# Antibody Fv design against a bacterial XRE family transcriptional regulator

The target, an XRE family transcriptional regulator: MSRPRIPVDTAKARALGETLREFRKELGLSQEEYAFRCGLDRTYVSGVERGVRNPTFQVICRFAATLDVNLESFFRQVDSRLDS

The starting Fv, numbered sequentially along each chain: VH: EVQLQQSGPELVQPGASVKISCKTSGYRSKYLNMHWVKQSHGKSLEWIGGIRSSYDEISYKQSFKDKATLTVDKSSSTAYMELNSLTSEDSAVYYCATEASDYWGQGTLVTVSA VL: DILLTQSPAILSVSPGERVSFSCRASQSVGFDLHWFQQRINGSPRLLIEYADMLDSGIPSRFSGSGSGTDFTLTINSVESEDIADYYCQQSNDLPWTFGSGTKLEIK

In silico complex, binder last:
Amino acid sequence: MSRPRIPVDTAKARALGETLREFRKELGLSQEEYAFRCGLDRTYVSGVERGVRNPTFQVICRFAATLDVNLESFFRQVDSRLDS
Amino acid sequence: EVQLQQSGPELVQPGASVKISCKTSGYRSKYLNMHWVKQSHGKSLEWIGGIRSSYDEISYKQSFKDKATLTVDKSSSTAYMELNSLTSEDSAVYYCATEASDYWGQGTLVTVSA
Amino acid sequence: DILLTQSPAILSVSPGERVSFSCRASQSVGFDLHWFQQRINGSPRLLIEYADMLDSGIPSRFSGSGSGTDFTLTINSVESEDIADYYCQQSNDLPWTFGSGTKLEIK
């Protein structure tokens, strides 16, 4: 068997997804509405919130912009979910 | 703490109109995306309609299209539903909720009596 | 309109038992299926959104599963405070629709 690819960090993926979900819910938006405002497919947003998609940096920037939060604040919340 | 506070119960005569308010507080959203649900005595839940995305989109269930009018007032963070031409079949508890449905008002009882 | 069929209409169980609530859609709703609890004289309370995503503050004994047309809400170990009506609701198509509900009773 060939050398495995770098595994997806499931803890960070879940923390990112939970952060996105909580910020979206603070705005009172469904996944469909949020995806529309991000210019993304709803199933993609669902996958990110579930922690099963690993978004690119550009996509994360769009998430934060749509939430009207800066990247520092967004990732502070991500980090808070990793401190267990 | 996010709260949705609805206006109090209404006792009205057939043919009248009623306007139910749903005031939001503790809510960070610049979008007042809300939907409304009717619950008749006997526990059925029925979606009435919703207002979405800076009021660009208002959707109604077809049976409520000529019955209900949904509006929002962003300056007071209040959503409204007006019900017109009331009949006894409109007697129910009416709820407002955020689009994500994680916050609900306490309900407004509307009783239409002769 | 998408019809949601919940079964059974009434579940009667003892405390500590595992229970499952069924919701079937008349056509695929993908993952756009949500579960609500409503206690007597209370407002609906979101338990699960998008089939399996537990809402904030909801006890971990609640879980959801399914996609497409068949969905399940599960309470792993029923507590007396879980006495309520349980509804499924789809948001895949307008108009949004609710199931008729399943009443949970504790013996």
């Amino acid at each position: 068997m060939s050398r495995p690819r770098i595994p997806v960090d499931t803890a960070k993926a879940r923390a990112l997804g939970e952060t996105l979900r909580e910020f979206r819910k603070e705005l009172g938006l469904s996944q469909e509405e949020y995806a529309f405002r991000c210019g993304l497919d709803r199933t993609y947003v669902s996958g990110v919130e579930r922690g099963v998609r690993n978004p690119t940096f550009q996509v994360i920037c769009r998430f934060a912009a749509t939430l009207d939060v800066n990247l520092e604040s967004f990732f502070r919340q991500v980090d808070s979910r990793l401190d267990s | 703490e996010v709260q949705l506070q609805q206006s109090g119960p209404e006792l009205v005569q057939p043919g009248a109109s009623v306007k139910i308010s749903c005031k939001t507080s503790g809510y960070r959203s610049k979008y007042l995306n809300m939907h409304w649900v009717k619950q008749s005595h006997g526990k059925s839940l029925e979606w009435i309609g919703g207002i979405r995305s800076s009021y660009d989109e208002i959707s109604y269930k077809q049976s409520f299209k000529d019955k209900a009018t949904l509006t929002v007032d962003k300056s007071s963070s209040t959503a409204y539903m007006e019900l017109n031409s009331l009949t006894s079949e409109d007697s129910a508890v009416y709820y407002c909720a955020t689009e994500a449905s994680d916050y609900w008002g306490q309900g407004t009882l509307v009783t239409v009596s002769a | 309109d998408i019809l949601l069929t919940q079964s059974p209409a009434i579940l009667s169980v003892s405390p500590g038992e595992r229970v499952s609530f069924s919701c079937r859609a008349s056509q695929s709703v993908g993952f756009d299926l949500h579960w609500f609890q409503q206690r007597i004289n209370g407002s609906p309370r979101l338990l699960i959104e998008y089939a399996d995503m537990l809402d904030s503050g909801i006890p971990s004994r609640f879980s959801g599963s399914g996609s497409g047309t068949d969905f399940t809400l599960t309470i792993n170990s029923v507590e007396s405070e879980d006495i309520a009506d349980y509804y499924c609701q789809q948001s895949n198509d307008l108009p949004w629709t609710f199931g008729s509900g399943t009443k949970l009773e504790i013996k």

All structures and binding effects described here were computed, not measured.

## Design 1

Two light-chain changes, E to N at position 49 and L to Y at position 54, were predicted to destabilize the complex. Light E49, a framework residue, had formed salt bridges with target R21, R24 and K25, which a neutral amide cannot do. This was a plausible cause, but no reliable binding geometry emerged to support it.

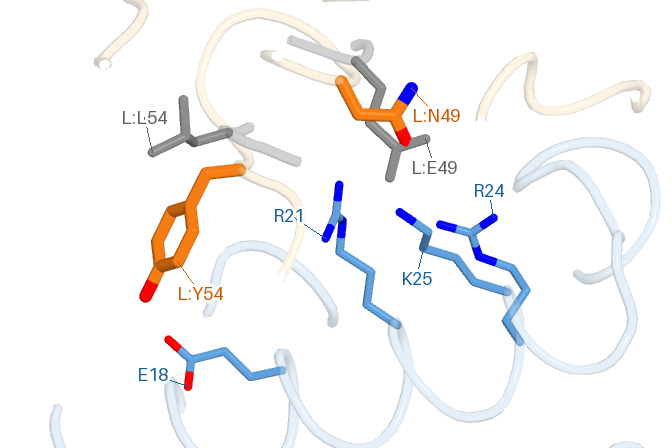
Light E to N at 49 and L to Y at 54 near target R21, R24 and K25, with old side chains gray, new ones orange and target residues blue. Throughout, dashed lines are the polar contacts of just the one model drawn; some don't hold up in repeat predictions, and the text doesn't count them.

## Design 2

Heavy R to D at position 52, heavy E to A at 99 and light D to N at 32 together proved inferior by the score. The original residues had engaged target E32 and E33, S30, and R42, respectively. The new complex could not be modelled with confidence, although an aspartate facing two glutamates would be expected to repel them.

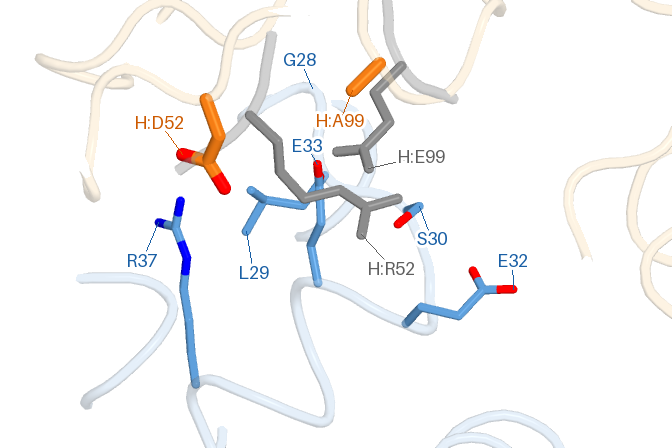
Heavy R to D at 52 and E to A at 99 near target S30, E32 and E33.

## Design 3

Changing heavy S to R at position 29, heavy R to N at 52 and light D to S at 32 left the score about level. Salt bridges gave way to hydrogen bonds, from heavy N52 to target E33 and from light S32 and Y50 to target E32. These may have offset the lost charge pairs and the lost bond from heavy S29 to the target L27 backbone.

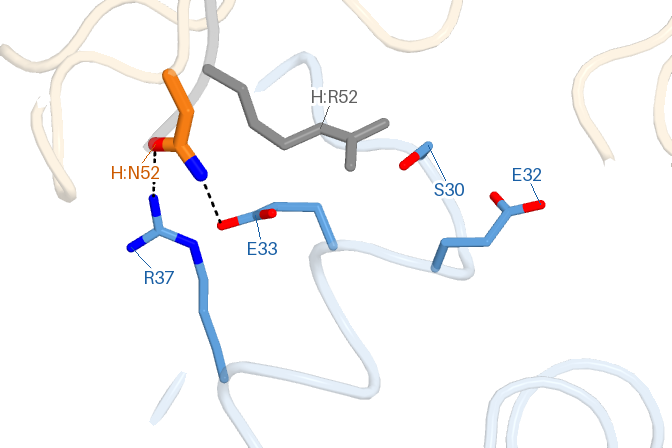
Heavy R to N at 52 near target E32 and E33.

## Design 4

A single change in CDR-H3, heavy A to S at position 100, was predicted to stabilize the complex. Alanine had only grazed the target, whereas serine lay against target G28 and L29 and made a backbone-to-backbone hydrogen bond with G28. The gain therefore seemed to come from closer seating of the loop. This became the working design.

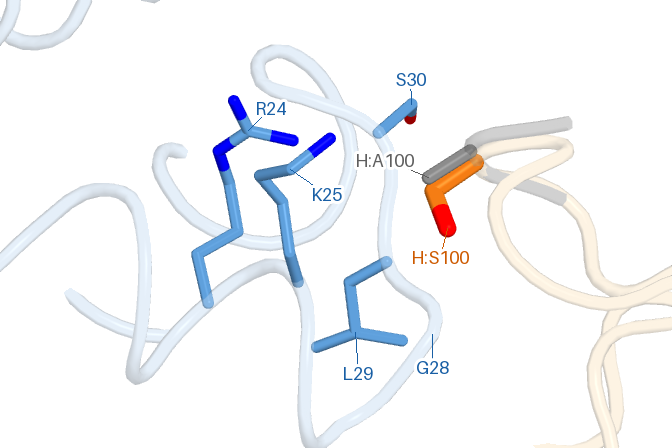
Heavy A to S at 100 beside target G28 and L29.

## Design 5

Heavy Y to N at position 27, heavy S to L at 29 and light L to K at 54 had little net effect on the score. Heavy N27 made no lasting contact, and L29 lost serine's bond to the target L27 backbone. Light K54 kept the hydrogen bond to target R21, which used the binder's backbone. The changes were not retained.

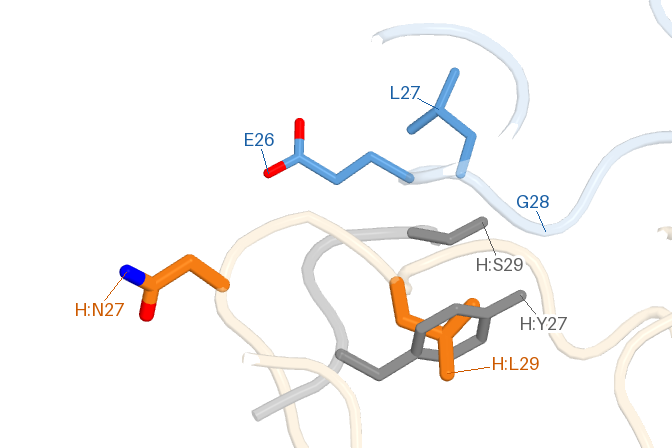
Heavy Y to N at 27 and S to L at 29 near target E26, L27 and G28.

## Design 6

The light-chain pair F to D at position 31 and D to E at 55 was superior by the score. In CDR-L1, a phenylalanine that had scarcely reached target R50 became an aspartate that formed salt bridges with target R42 and R50 and a hydrogen bond with S46. In CDR-L2, the longer E55 paired with target R21 as well as K25. Both changes suited this basic surface and entered the working design, though their separate contributions were unknown.

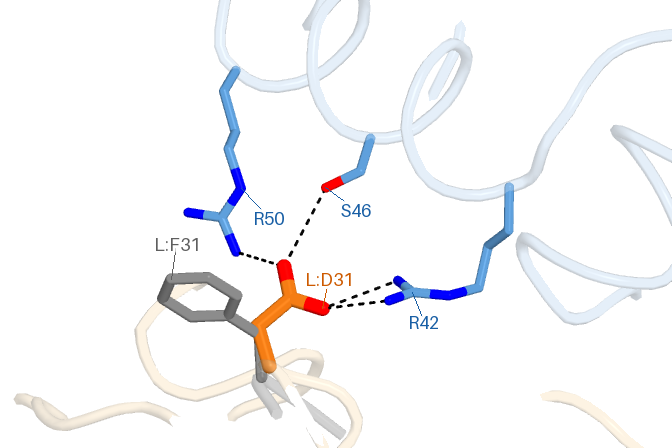
Light F to D at 31 among target R42, S46 and R50.

## Design 7

Three heavy-chain changes, E to A at position 99, S to N at 101 and D to T at 102, left predicted stability essentially unchanged. Heavy A99 lost the bond to the target S30 backbone but also removed a negative charge near target E33. Heavy T102 replaced a salt bridge to target K25 with a hydrogen bond, and position 101 still made no persistent contact. The working design stood.

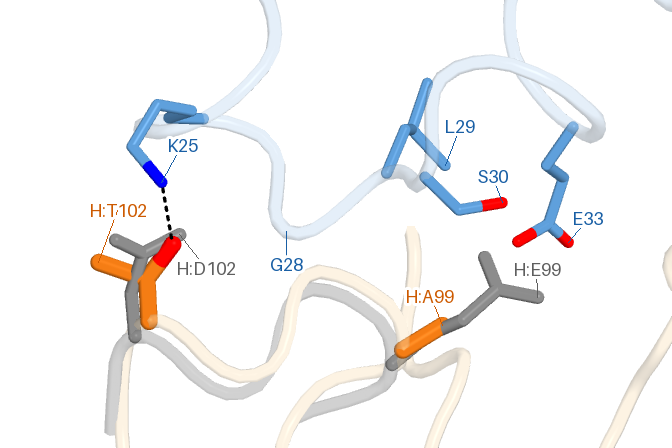
Heavy E to A at 99 and D to T at 102 near target K25, S30 and E33.

## Design 8

Heavy Y to F at position 55 with heavy E to A at 99 was predicted to destabilize the complex. The ring at 55, in CDR-H2, stayed against target F36 but traded R37 for E32 and E33. Heavy A99 gave up the hold on target S30, and heavy Y31 lost contact with target L27 and L29.

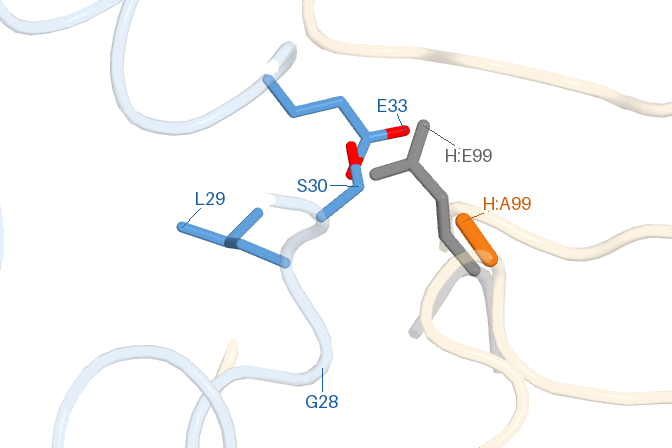
Heavy E to A at 99 near target G28, S30 and E33.

## Design 9

On its own, heavy Y to F at position 55 was neutral by the score and was not kept. The ring no longer rested steadily against target F36 and R37, apparently at little cost. This pointed to the alanine at heavy 99 as the liability in design 8, at least alongside F55.

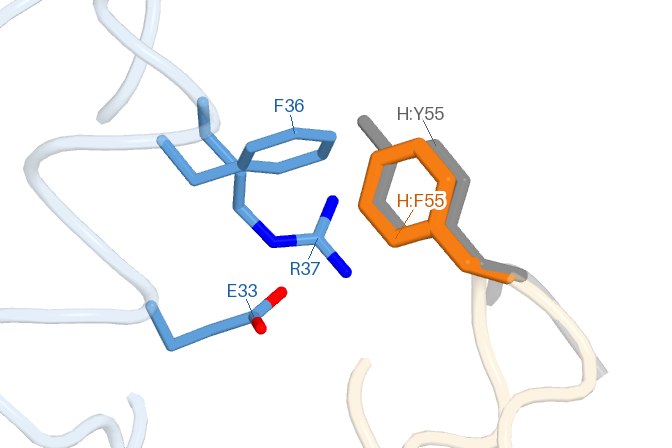
Heavy Y to F at 55 near target F36 and R37.

## Design 10

Heavy E to S at position 99, heavy D to A at 102 and light D to E at 32 gave a design inferior by the score. The bond from heavy 99 to target S30 disappeared, as did the salt bridges to target K25 and R42 from the other two positions. The binder shifted, with light E32 now against target S30 and Q31. Losing several anchors at once may have let it slide.

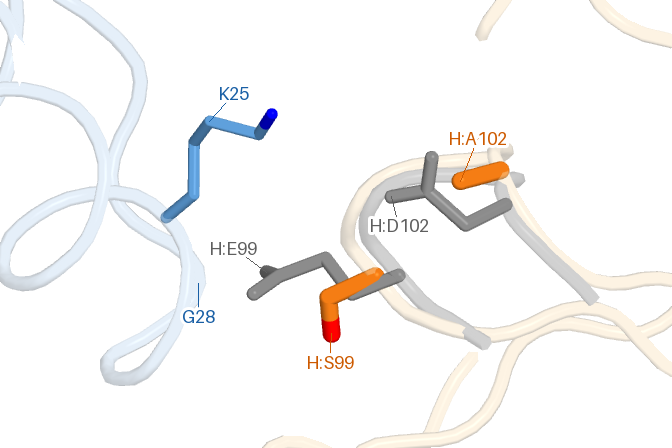
Heavy E to S at 99 and D to A at 102 near target K25 and G28, with the old binder laid onto the new pose.

## Design 11

Predicted destabilization followed two light-chain changes, E to K at position 49 and L to K at 54. The binder adopted a different pose, in which light K49 paired with target E18, close to the like charge of R14, and light K54 had no stable contact. Since lysine at 54 had been tolerated in design 5, the charge reversal facing target R21, R24 and K25 was the likelier cause.

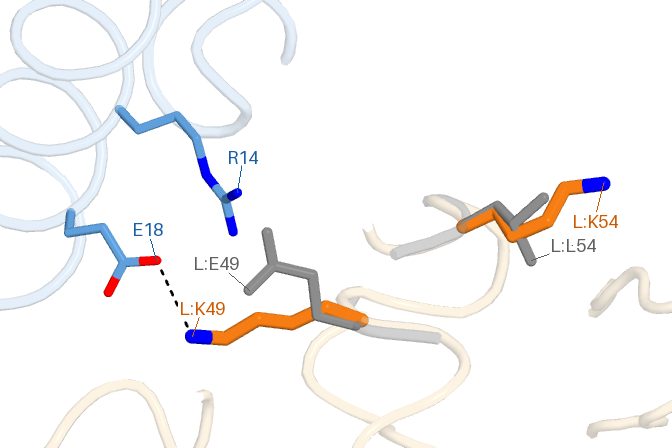
Light E to K at 49 and L to K at 54 with target R14 and E18, the old binder laid onto the new pose.

## Design 12

Heavy N to K at position 33, heavy S to T at 54 and light D to Y at 32 were together inferior by the score. Heavy K33 brought a positive charge near target R37, while T54 lost serine's hydrogen bond to that arginine. Light Y32 reduced the salt bridge with target R42 to a hydrogen bond, and heavy R52 let go of target E33. Any of these could have contributed.

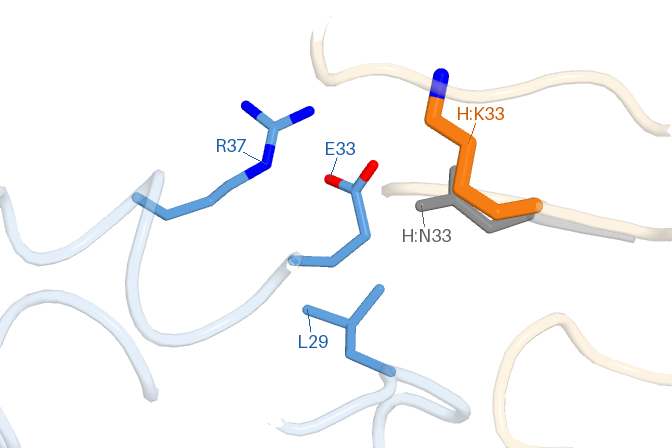
Heavy N to K at 33 near target E33 and R37.

## Design 13

Two CDR-H1 changes, heavy Y to W at positions 27 and 31, made no appreciable difference to the score. Heavy W27 lay along target E26 to G28 without tyrosine's backbone bond, and W31 covered the same target L27, L29 and R37 as before. The larger rings appeared to fit without adding anything, and the tyrosines stayed.

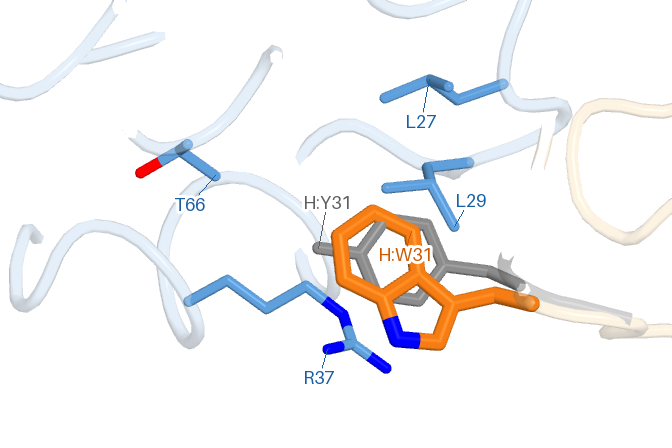
Heavy Y to W at 31 against target L27, L29 and R37.

## Design 14

Heavy N to D at position 33 was predicted to destabilize the complex despite forming a salt bridge with target R37. The carboxylate also sat near target E33, and heavy S29 and Y31 lost contacts with target L27. Together with design 12, this suggested that either charge fits poorly between the target's oppositely charged E33 and R37.

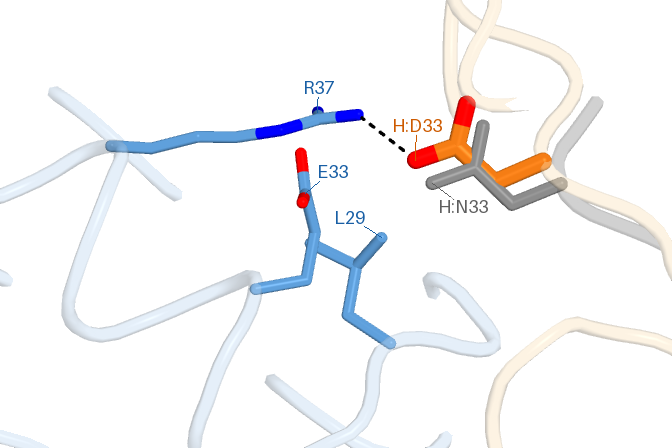
Heavy N to D at 33 near target L29, E33 and R37.

## Design 15

Heavy Y to F at position 55, heavy D to T at 102 and light D to N at 32 were jointly predicted to stabilize the complex, and all joined the working design. Heavy F55 added target E33 to its contacts with F36 and R37. Heavy T102 stayed against target K25 with a hydrogen bond in place of the salt bridge. Light N32 nearly released target R42, which light D31 still held. Closer packing may have outweighed two lost salt bridges, but no single change could be credited.

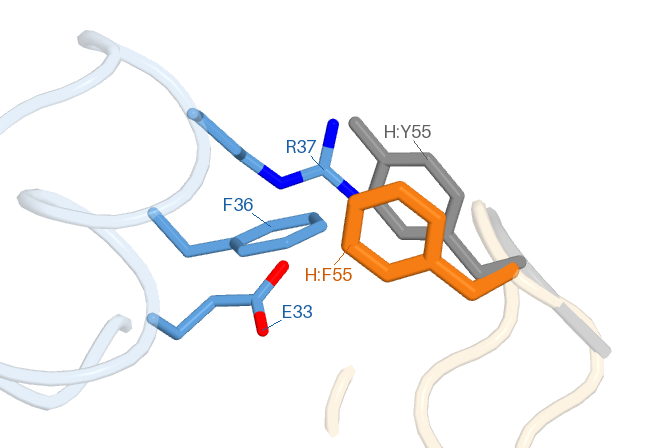
Heavy Y to F at 55 against target E33, F36 and R37.

## Design 16

Heavy F to Y at position 55 combined with heavy E to A at 99 was inferior by the score. Heavy Y55 touched only target F36, and A99 lost glutamate's hydrogen bonds with target G28 and S30. Glutamate at 99 thus seemed useful despite the nearby target E33, although design 7 had absorbed its loss.

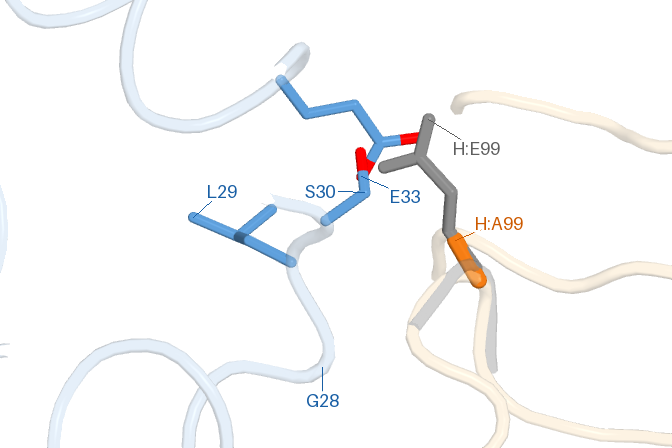
Heavy E to A at 99 near target G28, S30 and E33.

## Design 17

Heavy Y to G at position 31 was predicted to destabilize the complex. Tyrosine had covered target L27, L29 and R37 and bonded to the T66 backbone, whereas glycine made no sustained contact. Because tryptophan had been tolerated, the site appeared to need a large ring more than a hydroxyl.

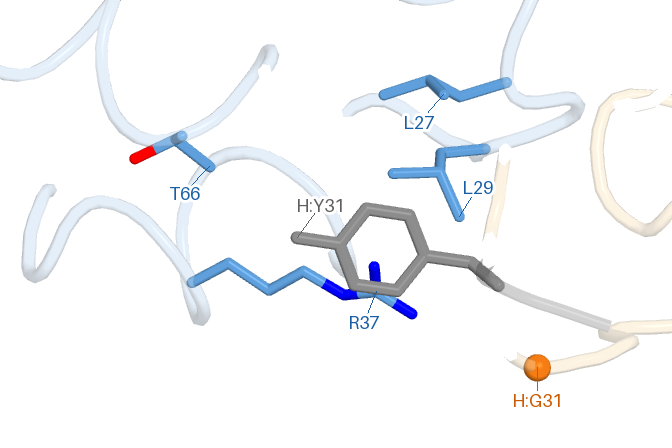
Heavy Y to G at 31 near target L27, L29, R37 and T66.

## Design 18

Heavy Y to T at position 27 with light Y to W at 50 was far inferior by the score. Heavy T27 bonded to the backbone of target E26 instead of L27 and G28. Light W50 kept contact with target Q31, R42 and R50 and added E32, but heavy S100 lost its packing against target G28 and L29. The bulkier ring may have displaced CDR-H3, though the contacts did not fully explain so large a drop.

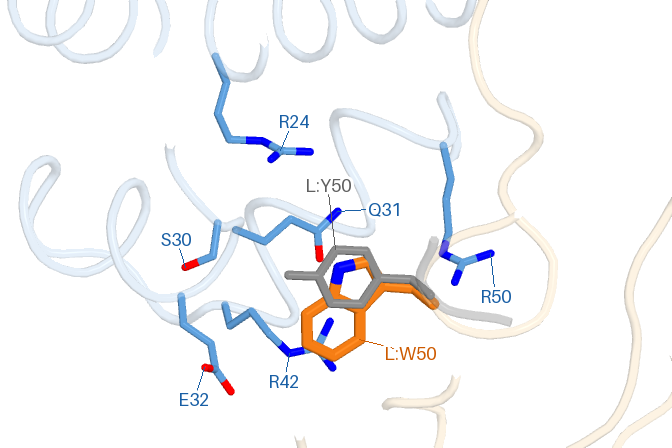
Light Y to W at 50 among target Q31, E32, R42 and R50.

## What the predictions favored

Design 15 was the best overall, far superior to the start by the score, with a moderately confident predicted interface. It carried heavy F55, S100 and T102 and light D31, N32 and E55.

Its sequence: VH: EVQLQQSGPELVQPGASVKISCKTSGYRSKYLNMHWVKQSHGKSLEWIGGIRSSFDEISYKQSFKDKATLTVDKSSSTAYMELNSLTSEDSAVYYCATESSTYWGQGTLVTVSA VL: DILLTQSPAILSVSPGERVSFSCRASQSVGDNLHWFQQRINGSPRLLIEYADMLESGIPSRFSGSGSGTDFTLTINSVESEDIADYYCQQSNDLPWTFGSGTKLEIK

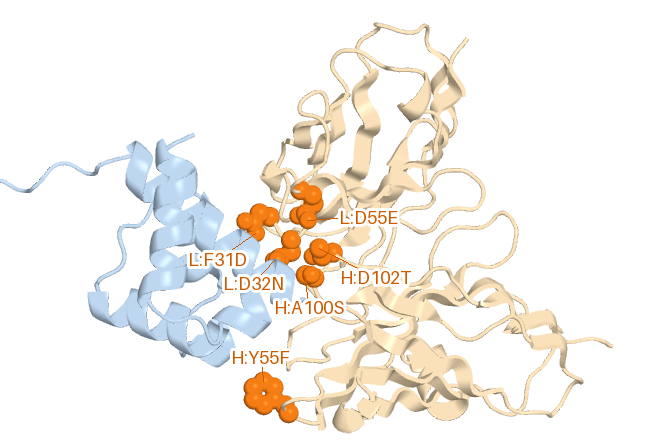
The whole final complex, with the target pale blue, the binder pale orange and side chains that differ from the start as orange spheres.

The predictions favored acidic light-chain residues against the target's basic patches: E49 and E55 at target R21, R24 and K25, and D31 and D52 at target R42 and R50. Salt bridges from heavy 102 and light 32 were dispensable when neutral polar residues took their place.

Along the target's L27 to S30 stretch, the models favored close hydrogen bonding from heavy S100 and E99, with a large aromatic residue at heavy 31 covering target L27, L29 and R37. Heavy F55 lay against target F36, though it gave no predicted gain alone.

The changes to avoid were a charge at heavy 33, glycine at heavy 31, loss of the acid at light 49 and, in most combinations, shortening heavy E99. Threonine at heavy 27 together with tryptophan at light 50 carried the largest predicted penalty.